# Side-chain substitutions in a minibinder for holo-[acyl-carrier-protein] synthase

The target is bacterial holo-[acyl-carrier-protein] synthase.

Target sequence: MIKGIGIDIVRIARMEQAIARWGTPFLTRIFHPEEIAYSQRQARPGQHFSARFAAKEALLKSLQTGIGSGIAWREIVVRTAPNGAPRLDLQGKARCIAEARGVRQIYLSLSHDQDYAIAQVILEGENR

Starting binder sequence: DKIAELFKAAKKLAEAIKNDKSREEILEAAEKFEKALKKLDEKEQKKLTKEEVAMVKELAELAKNEKNGKFTSLDRFLIIYVLFKQ

Computed backbone of the complex, before any changes:
């Protein structure tokens, strides 16, 4: 059963402007240290930060809870499998909320062009 | 004072966005912020700290994005981050 769907789009130049303006405190508020290390190693870090921001927002939309649920952005972690495929790893309160709603599987898809990064999240789980 | 009015208008814009007010209410708040910003001449703008200049630049970009239909979840995060320190 599909338990939720979320999508988000981020202008990469806007993310790059925000990073340049607000620096490390901004990054650490949103991203897990692993995500920062990965993104900073890439040819265009802002593209990867944008994709990860979009993934987190898409996850929050799919849960229909928003930030007010007490979920910290860093708890929604984008990891890369050995084959290069992105996936979501939920920690802390994000994990507890997803489990309480019967979510068994989380599907993540990322895409980008020169100007935008997009993420889609589908939550699958038990009938309830 | 004009600077106080500017940041008061900025806070009202952020609150309208945070509370999911109607598009008309958010546009009105954005226009009031831009009007308050235009009231500052160069001399008054020089009284702002570096941090306040960064905040005003961010808020101006956010207001522009709202008016042009380019406002995204990142813009919403940024106005809350900048003004409410979340």
């Amino acid at each position: 059963m599909i338990k939720g769907i979320g999508i988000d789009i981020v202008r990469i130049a806007r993310m790059e402007q925000a990073i340049a303006r607000w620096g490390t405190p901004f990054l650490t508020r949103i991203f897990h240290p692993e995500e920062i290390a990965y993104s900073q190693r890439q040819a265009r870090p802002g593209q990867h930060f944008s994709a990860r921001f979009a993934a987190k927002e898409a996850l929050l939309k799919s849960l229909q809870t928003g930030i007010g649920s007490g979920i910290a952005w860093r708890e929604i972690v984008v990891r890369t499998a050995p084959n290069g495929a992105p996936r979501l790893d939920l920690q802390g309160k994000a994990r507890c909320i997803a489990e309480a709603r019967g979510v068994r599987q989380i599907y993540l898809s990322l895409s980008h062009d020169q100007d935008y990064a997009i993420a889609q999240v589908i939550l699958e789980g038990e009938n309830r | 004072d004009k600077i106080a009015e500017l940041f008061k208008a900025a806070k009202k814009l952020a609150e309208a966005i945070k509370n999911d007010k109607s598009r008309e209410e958010i546009l009105e708040a954005a226009e009031k912020f831009e009007k308050a910003l235009k009231k500052l001449d160069e001399k008054e703008q020089k009284k702002l700290t570096k941090e306040e200049v960064a905040m005003v630049k961010e808020l101006a970009e956010l207001a522009k994005n709202e008016k042009n239909g380019k406002f995204t979840s990142l813009d919403r995060f940024l106005i809350i981050y900048v003004l409410f320190k979340q």

Every structure and every change in binding described here is a computer prediction, and none is measured.

## N65E, S73N and L74Y

What happens when the starting binder takes N65E in helix 4, with S73N and L74Y in helix 5?

Result: The mutant is predicted to bind far more weakly, so the starting design is the running best. There, S73 hydrogen-bonds to target D8, L74 nestles against target R14, M15 and F53, and N65 only grazes the surface. The mutant cannot be placed reliably on the target. Larger side chains may crowd the start of helix 5, but no single substitution can be blamed.

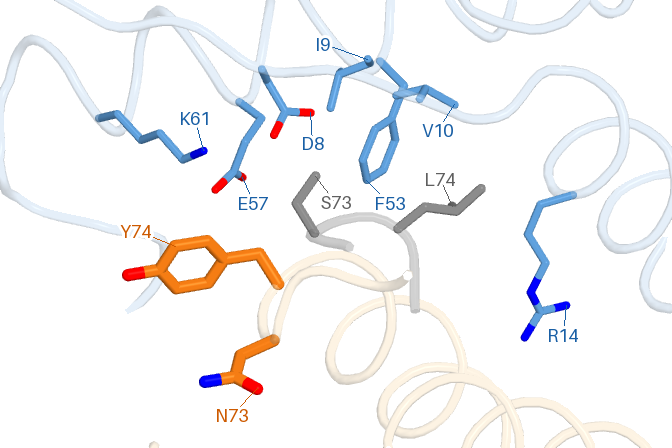
L74Y and S73N laid onto the earlier pose near target D8, R14 and F53, with old side chains in gray, new ones in orange and target residues in blue. Throughout, dashed lines are the polar contacts of just the one model drawn; only those that persist from model to model count as bonds in the text.

## S73M, F77L and Y81F

How does helix 5 respond to S73M, F77L and Y81F?

Result: This mutant underperforms the running best by a wide margin in silico, and its position on the target is uncertain. The original F77 sits among target F26, I30, F53 and W73, while Y81 lies against target W22, F26 and R29. Leucine may fill the aromatic pocket less fully than phenylalanine, though the accompanying substitutions could matter as much.

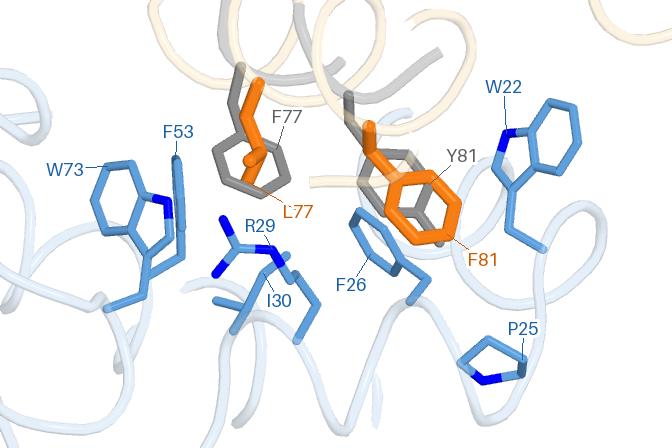
Y81F and F77L beside target W22, F26, R29, I30, F53 and W73.

## E58W, D75W and L78Q

Suppose E58W and D75W exchange acids for tryptophans, and L78Q adds an amide. What follows?

Result: Predicted binding is much weaker, with no dependable model of the complex. In the running best, E58 forms salt bridges with target R14 and R21, D75 also pairs with that R14, and L78 rests on target A18 and F26. Together, the substitutions plausibly deprive the arginines of partners and put a polar group on a greasy patch.

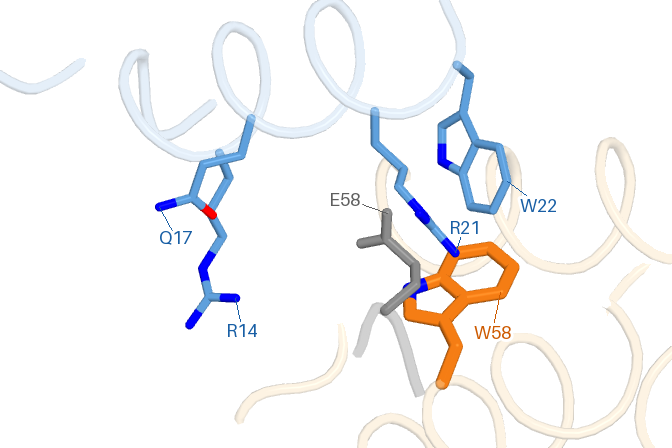
E58W with target R14, Q17, R21 and W22.

## E58D, S73R and K85D

What should we expect from a shorter acid, E58D, combined with S73R and the charge reversal K85D?

Result: The combination underperforms heavily in silico. The original S73 lies against target D8 and E57, E58 engages target R14, R21 and W22, and K85 just brushes target R29. Arginine might seem suited to the target's acids, yet it may be too bulky for the serine's place. With no trustworthy pose and several changes at once, that remains a guess.

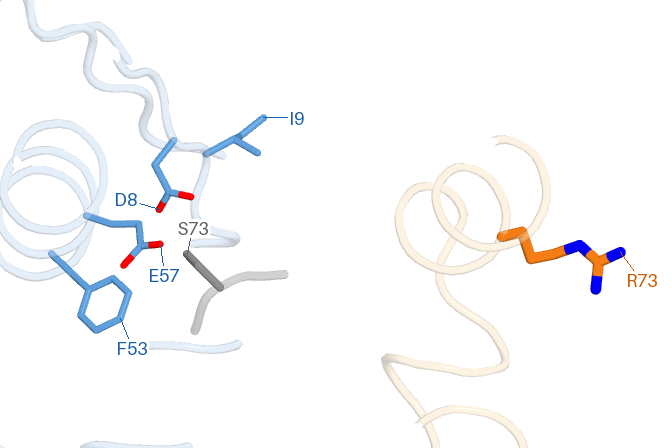
S73R superimposed on the earlier pose, near target D8, I9, F53 and E57.

## M55Y, N65E and S73V

How does the binder fare with M55Y and N65E in helix 4, plus S73V?

Result: It is predicted to bind far more weakly, and no clear binding arrangement emerges. Beforehand, M55 only skims target W22, and N65 skims target R11 and R14. Valine lacks the hydroxyl that serine can offer target D8, which may contribute, although the helix 4 substitutions could cause trouble of their own.

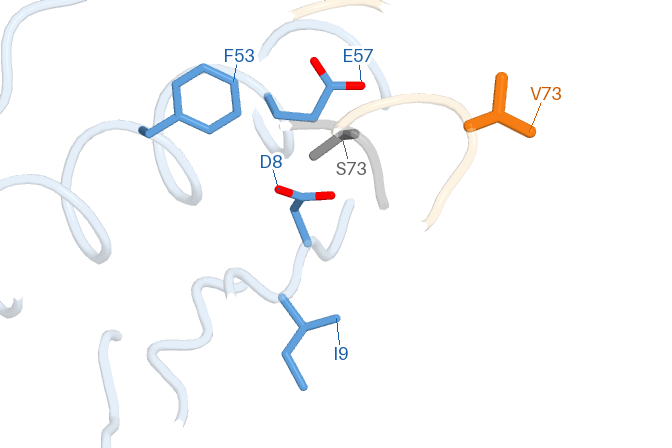
S73V laid onto the earlier pose beside target D8, I9, F53 and E57.

## L78M

Does it matter if L78M alone swaps one hydrophobic side chain in helix 5 for another?

Result: The mutant underperforms the running best in silico. Methionine keeps leucine's contacts with target A18 and F26 and also reaches target W22, but binder A54 and E58 stop packing against target R21. The longer side chain may nudge helix 4 out of place, so that a local gain carries a cost elsewhere.

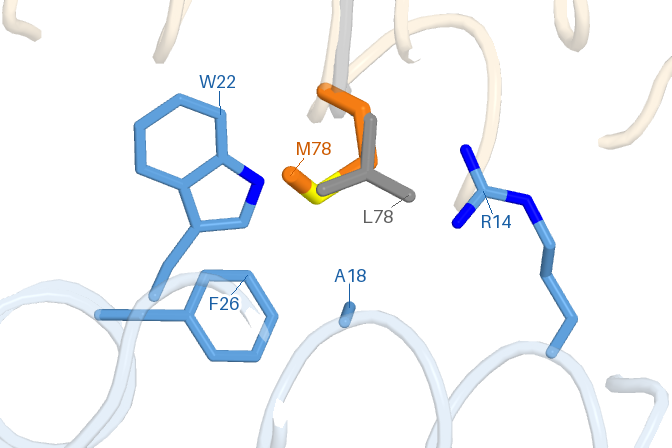
L78M among target R14, A18, W22 and F26.

## A54E, N65K and F77P

What comes of adding charges to helix 4 through A54E and N65K while making F77P in helix 5?

Result: Much weaker binding is predicted, and the mutant has no reliable placement. In the running best, A54 touches target R21 and W22, and F77 occupies the aromatic pocket. Proline both removes the aromatic ring and tends to disrupt helices, making it a likely contributor, though its effect is not isolated.

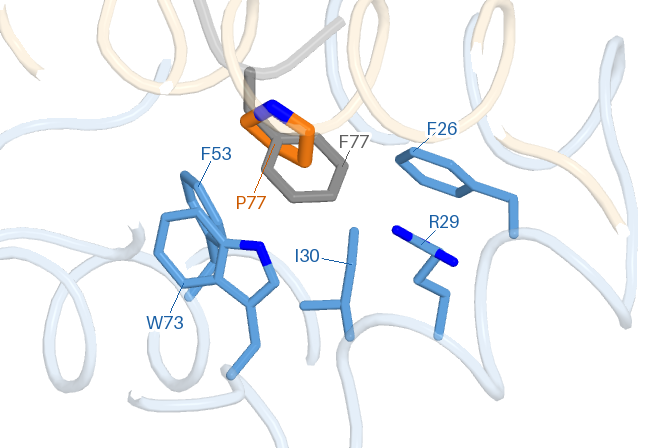
F77P facing target F26, R29, I30, F53 and W73.

## Y81R

What does Y81R, near the end of helix 5, do on its own?

Result: The mutant is predicted to bind far more weakly. Tyrosine lies against target W22, F26 and R29 and hydrogen-bonds to the backbone of that F26. Arginine makes only a backbone hydrogen bond with target R29. Elsewhere, binder L83 picks up target W22 and binder A54 loses target R21. The likely lesson is that this site needs a broad aromatic face.

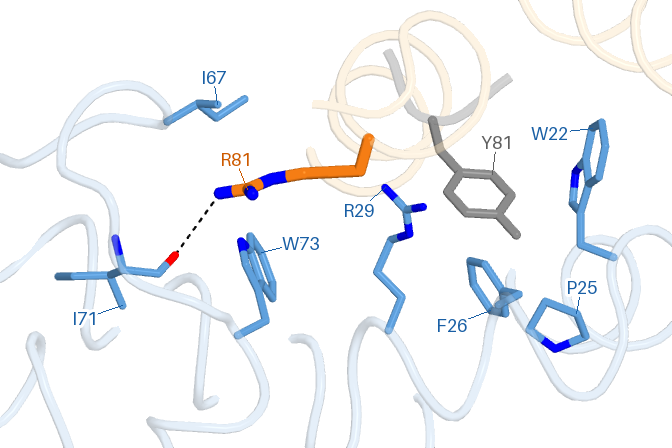
Y81R with target W22, P25, F26 and R29 among the surrounding residues.

## K57H, F77Q and Y81K

Where do K57H in helix 4 and F77Q and Y81K in helix 5 take the design?

Result: It greatly underperforms in silico, and the model cannot settle on a complex. The original K57 hardly reaches target R21, whereas F77 and Y81 cover the hydrophobic surface around target F26. Replacing both rings with flexible polar chains probably undoes that packing, in keeping with Y81R.

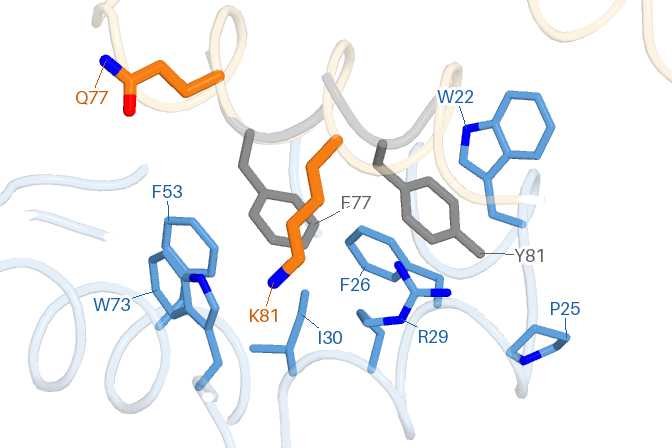
F77Q and Y81K overlaid on the earlier pose, with target W22, F26, R29, F53 and W73.

## E58V, Y81F and K85H

How does a mutant carrying E58V, Y81F and K85H compare with the running best?

Result: Its predicted binding is far weaker. F81 still meets target W22, F26 and R29 and adds target P25, though tyrosine's hydrogen bond is gone. H85, like the lysine, scarcely touches target R29. V58, however, holds no lasting contact, giving up the salt bridges to target R14 and R21. Binder A54 also leaves target R21 and W22, and binder E61 loses its bridge to target R11. This suggests that helix 4 loosens without its acid, although E58V is not tested alone.

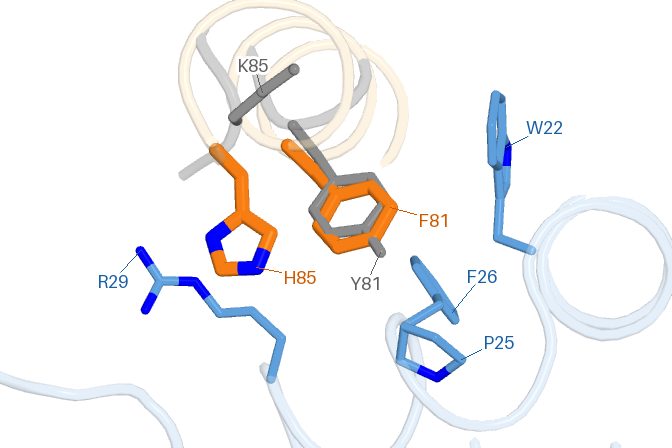
Y81F and K85H near target W22, P25, F26 and R29.

## A54I, K57A and Y81E

What if A54I and K57A accompany Y81E, which puts an acid at a position near target R29?

Result: The mutant underperforms by a large margin in silico, with no credible pose to inspect. Previously, A54 and K57 sit by target R21, and Y81 covers target W22 and F26. Glutamate could in principle pair with target R29, but it probably cannot replace the ring's packing. The share owed to the other substitutions is unknown.

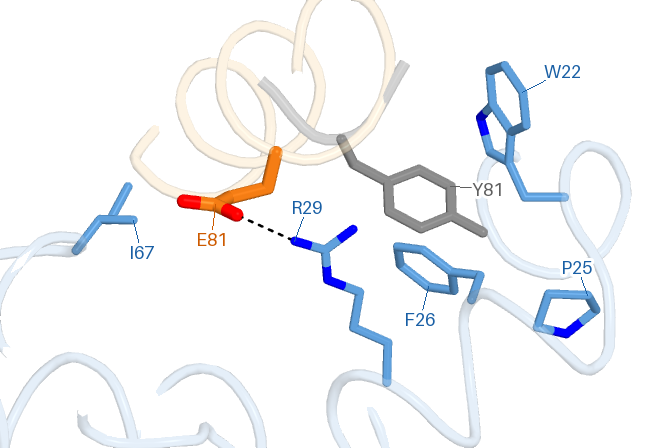
Y81E beside target W22, P25, F26, R29 and I67.

## D1S

What is the effect of D1S, at the binder's very first residue?

Result: The mutant is predicted to bind more tightly and becomes the running best, so S1 is carried forward. Neither aspartate nor serine makes a persistent contact with the target from this loop, and the contacts do not explain the gain.

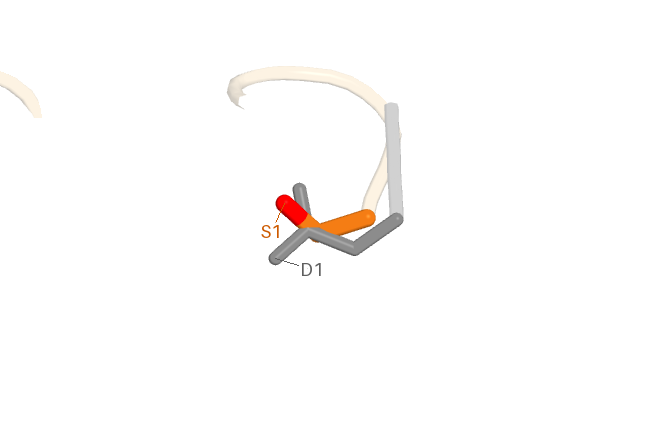
D1S, with no target residue close enough to be drawn.

## S73Y, R76K and F77L

With S1 in place, how do S73Y, R76K and F77L in helix 5 play out?

Result: They leave the binder underperforming severely in silico, without a well-defined complex. The original R76 only brushes target I67, while S73 bonds to target D8 and F77 fills the pocket by target F53 and W73. Crowding at 73 and underfilling at 77 would both fit the earlier mutants, but cannot be told apart.

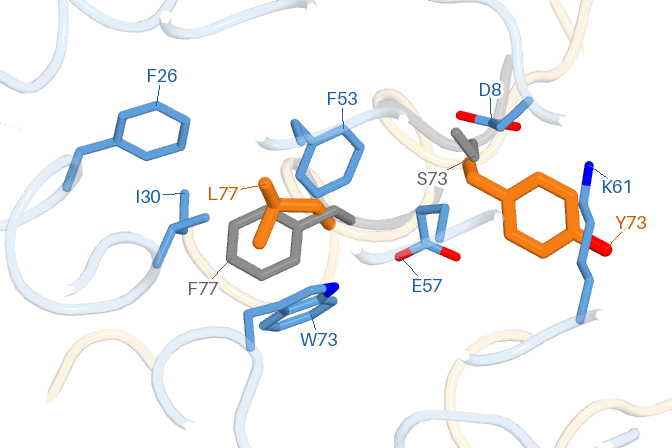
F77L and S73Y with target D8, F26, F53, E57 and W73.

## A54K, L62T and Y81W

What happens when A54K and L62T in helix 4 join Y81W in helix 5?

Result: This mutant outperforms the running best in silico and replaces it, with all three substitutions kept. W81 retains packing against target W22, F26 and R29 and extends to target P25, without tyrosine's hydrogen bond. T62 hydrogen-bonds to target R14, which leucine only grazes, and K54 touches target R21 and W22 as alanine does. The broader ring and the new polar contact may both help, but neither can claim the gain alone.

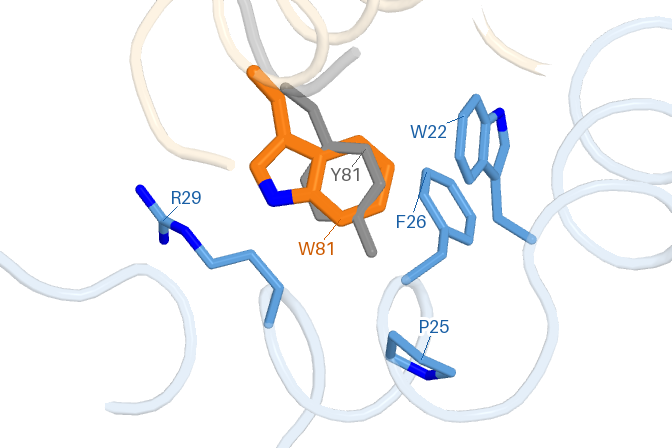
Y81W against target W22, P25, F26 and R29.

## L40I, K57E and E58D

What do we get from L40I in a binder loop, together with K57E and E58D in helix 4?

Result: Tighter binding is predicted, and the whole set passes into the new running best. Binder E57 forms a salt bridge with target R21, which the lysine hardly reaches. D58 preserves the bridges to target R14 and R21 and the hydrogen bond to target W22, and adds a backbone hydrogen bond with that R14. Binder K54 now bonds to the backbone of target R21, although binder K70 comes close to the like-charged target R11. Position 40 makes no regular contact before or after.

Better charge matching is a reasonable inference. Aspartate is evidently tolerated at 58 here, which casts suspicion on its earlier companions, S73R and K85D.

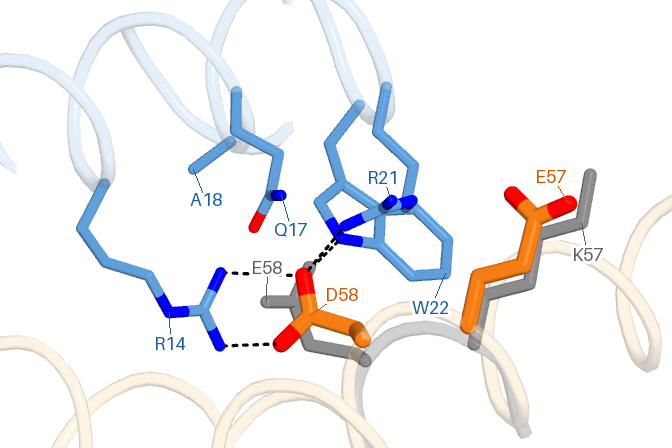
E58D and K57E alongside target R14, Q17, A18, R21 and W22.

## K54A

What changes if K54A returns this helix 4 position to alanine?

Result: Predicted binding is about the same, and the running best keeps K54. Alanine loses the hydrogen bond to the backbone of target R21 but still touches target R21 and W22. That bond seems to add little, which points toward L62T, Y81W or both as the source of their shared mutant's gain.

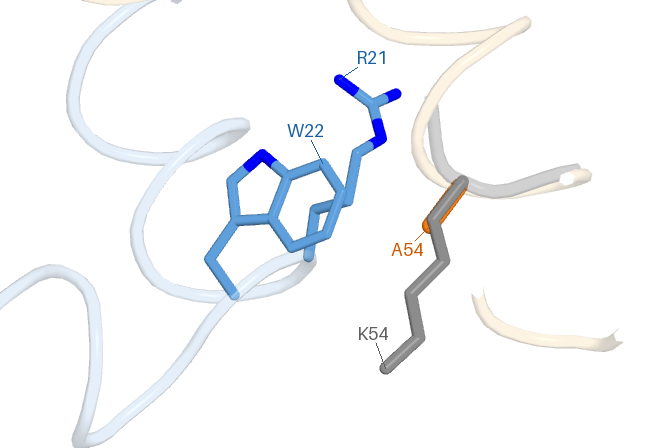
K54A next to target R21 and W22.

## K54T, K70E and L78V

How do K54T and L78V combine with K70E, a charge reversal in the loop near target R11?

Result: The mutant is predicted to bind more weakly. E70 ends the like-charge encounter with target R11 but finds no stable partner. T54 touches target R21 and W22 without lysine's hydrogen bond, and V78 only skims target A18 and F26, where leucine sits firmly. Binder E57 also loses its bridge to target R21, and D58 its backbone bond with target R14. Valine may be too short, though the polar losses could count too.

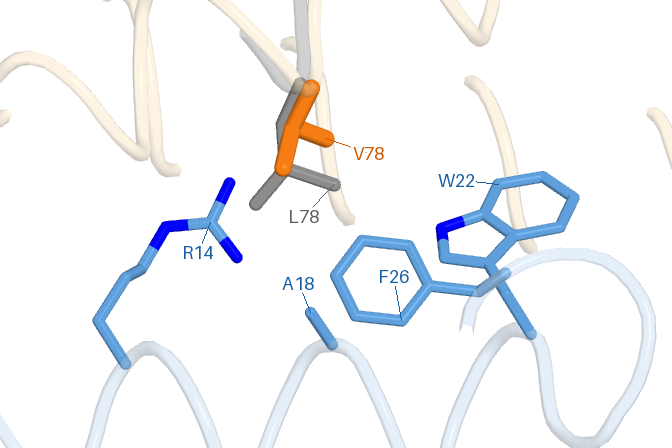
L78V with target R14, A18, W22 and F26.

## T62N, L74Q and D75K

What follows from T62N, L74Q and D75K, all at binder positions around target R14?

Result: In silico the mutant underperforms by a great deal, so the running best stands. There, T62 hydrogen-bonds to target R14, D75 pairs with its charge, and L74 lies against target V10, R14, M15, F26 and F53. No convincing pose emerges for the mutant, but lysine plausibly repels the arginine, while glutamine may suit the hydrophobic patch poorly.

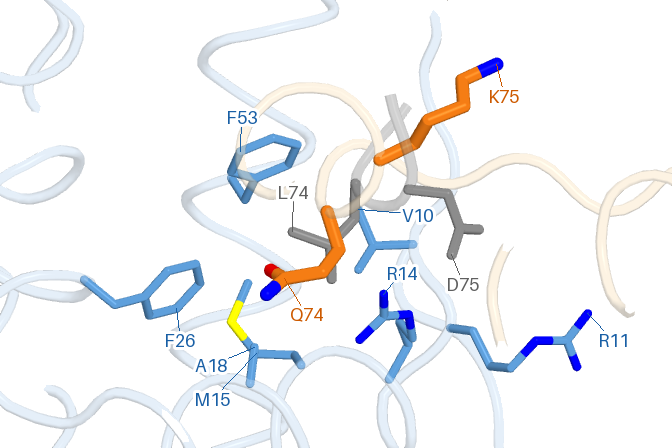
L74Q and D75K laid onto the earlier pose near target V10, R14, M15, F26 and F53.

## What this target wants from a binder

The overall best design carries D1S, L40I, A54K, K57E, E58D, L62T and Y81W. It is predicted to bind far more tightly than the start, and its interface is modelled with confidence.

Final binder sequence: SKIAELFKAAKKLAEAIKNDKSREEILEAAEKFEKALKKIDEKEQKKLTKEEVKMVEDLAETAKNEKNGKFTSLDRFLIIWVLFKQ

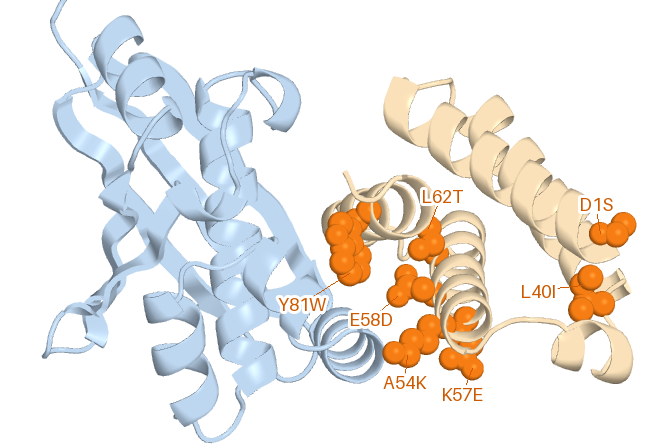
The whole final complex, with the target in pale blue, the binder in pale orange and side chains that differ from the start as orange spheres.

The predictions favor a hydrophobic face on binder helix 5, laid over the surface around target W22, F26 and F53. That means leucine at 74 and 78, phenylalanine at 77, valine at 82 and a large aromatic at 81, where the best design has tryptophan. Single substitutions support the roles of 78 and 81, while the others rest on combined mutants or contacts alone. Beside this face, a small serine at 73 meets target D8, and every mutant that replaces it fares far worse, though always with other changes.

The predictions also favor acidic and polar partners for target R14 and R21: acids at binder 57, 58 and 75, and threonine at 62. Binder position 54 accepts alanine or lysine about equally. They argue against a charged residue at 81 and methionine at 78 and, less directly, against shortening 78, removing the ring at 77, making the hydrophobic face polar or taking the acids away from the target's arginines.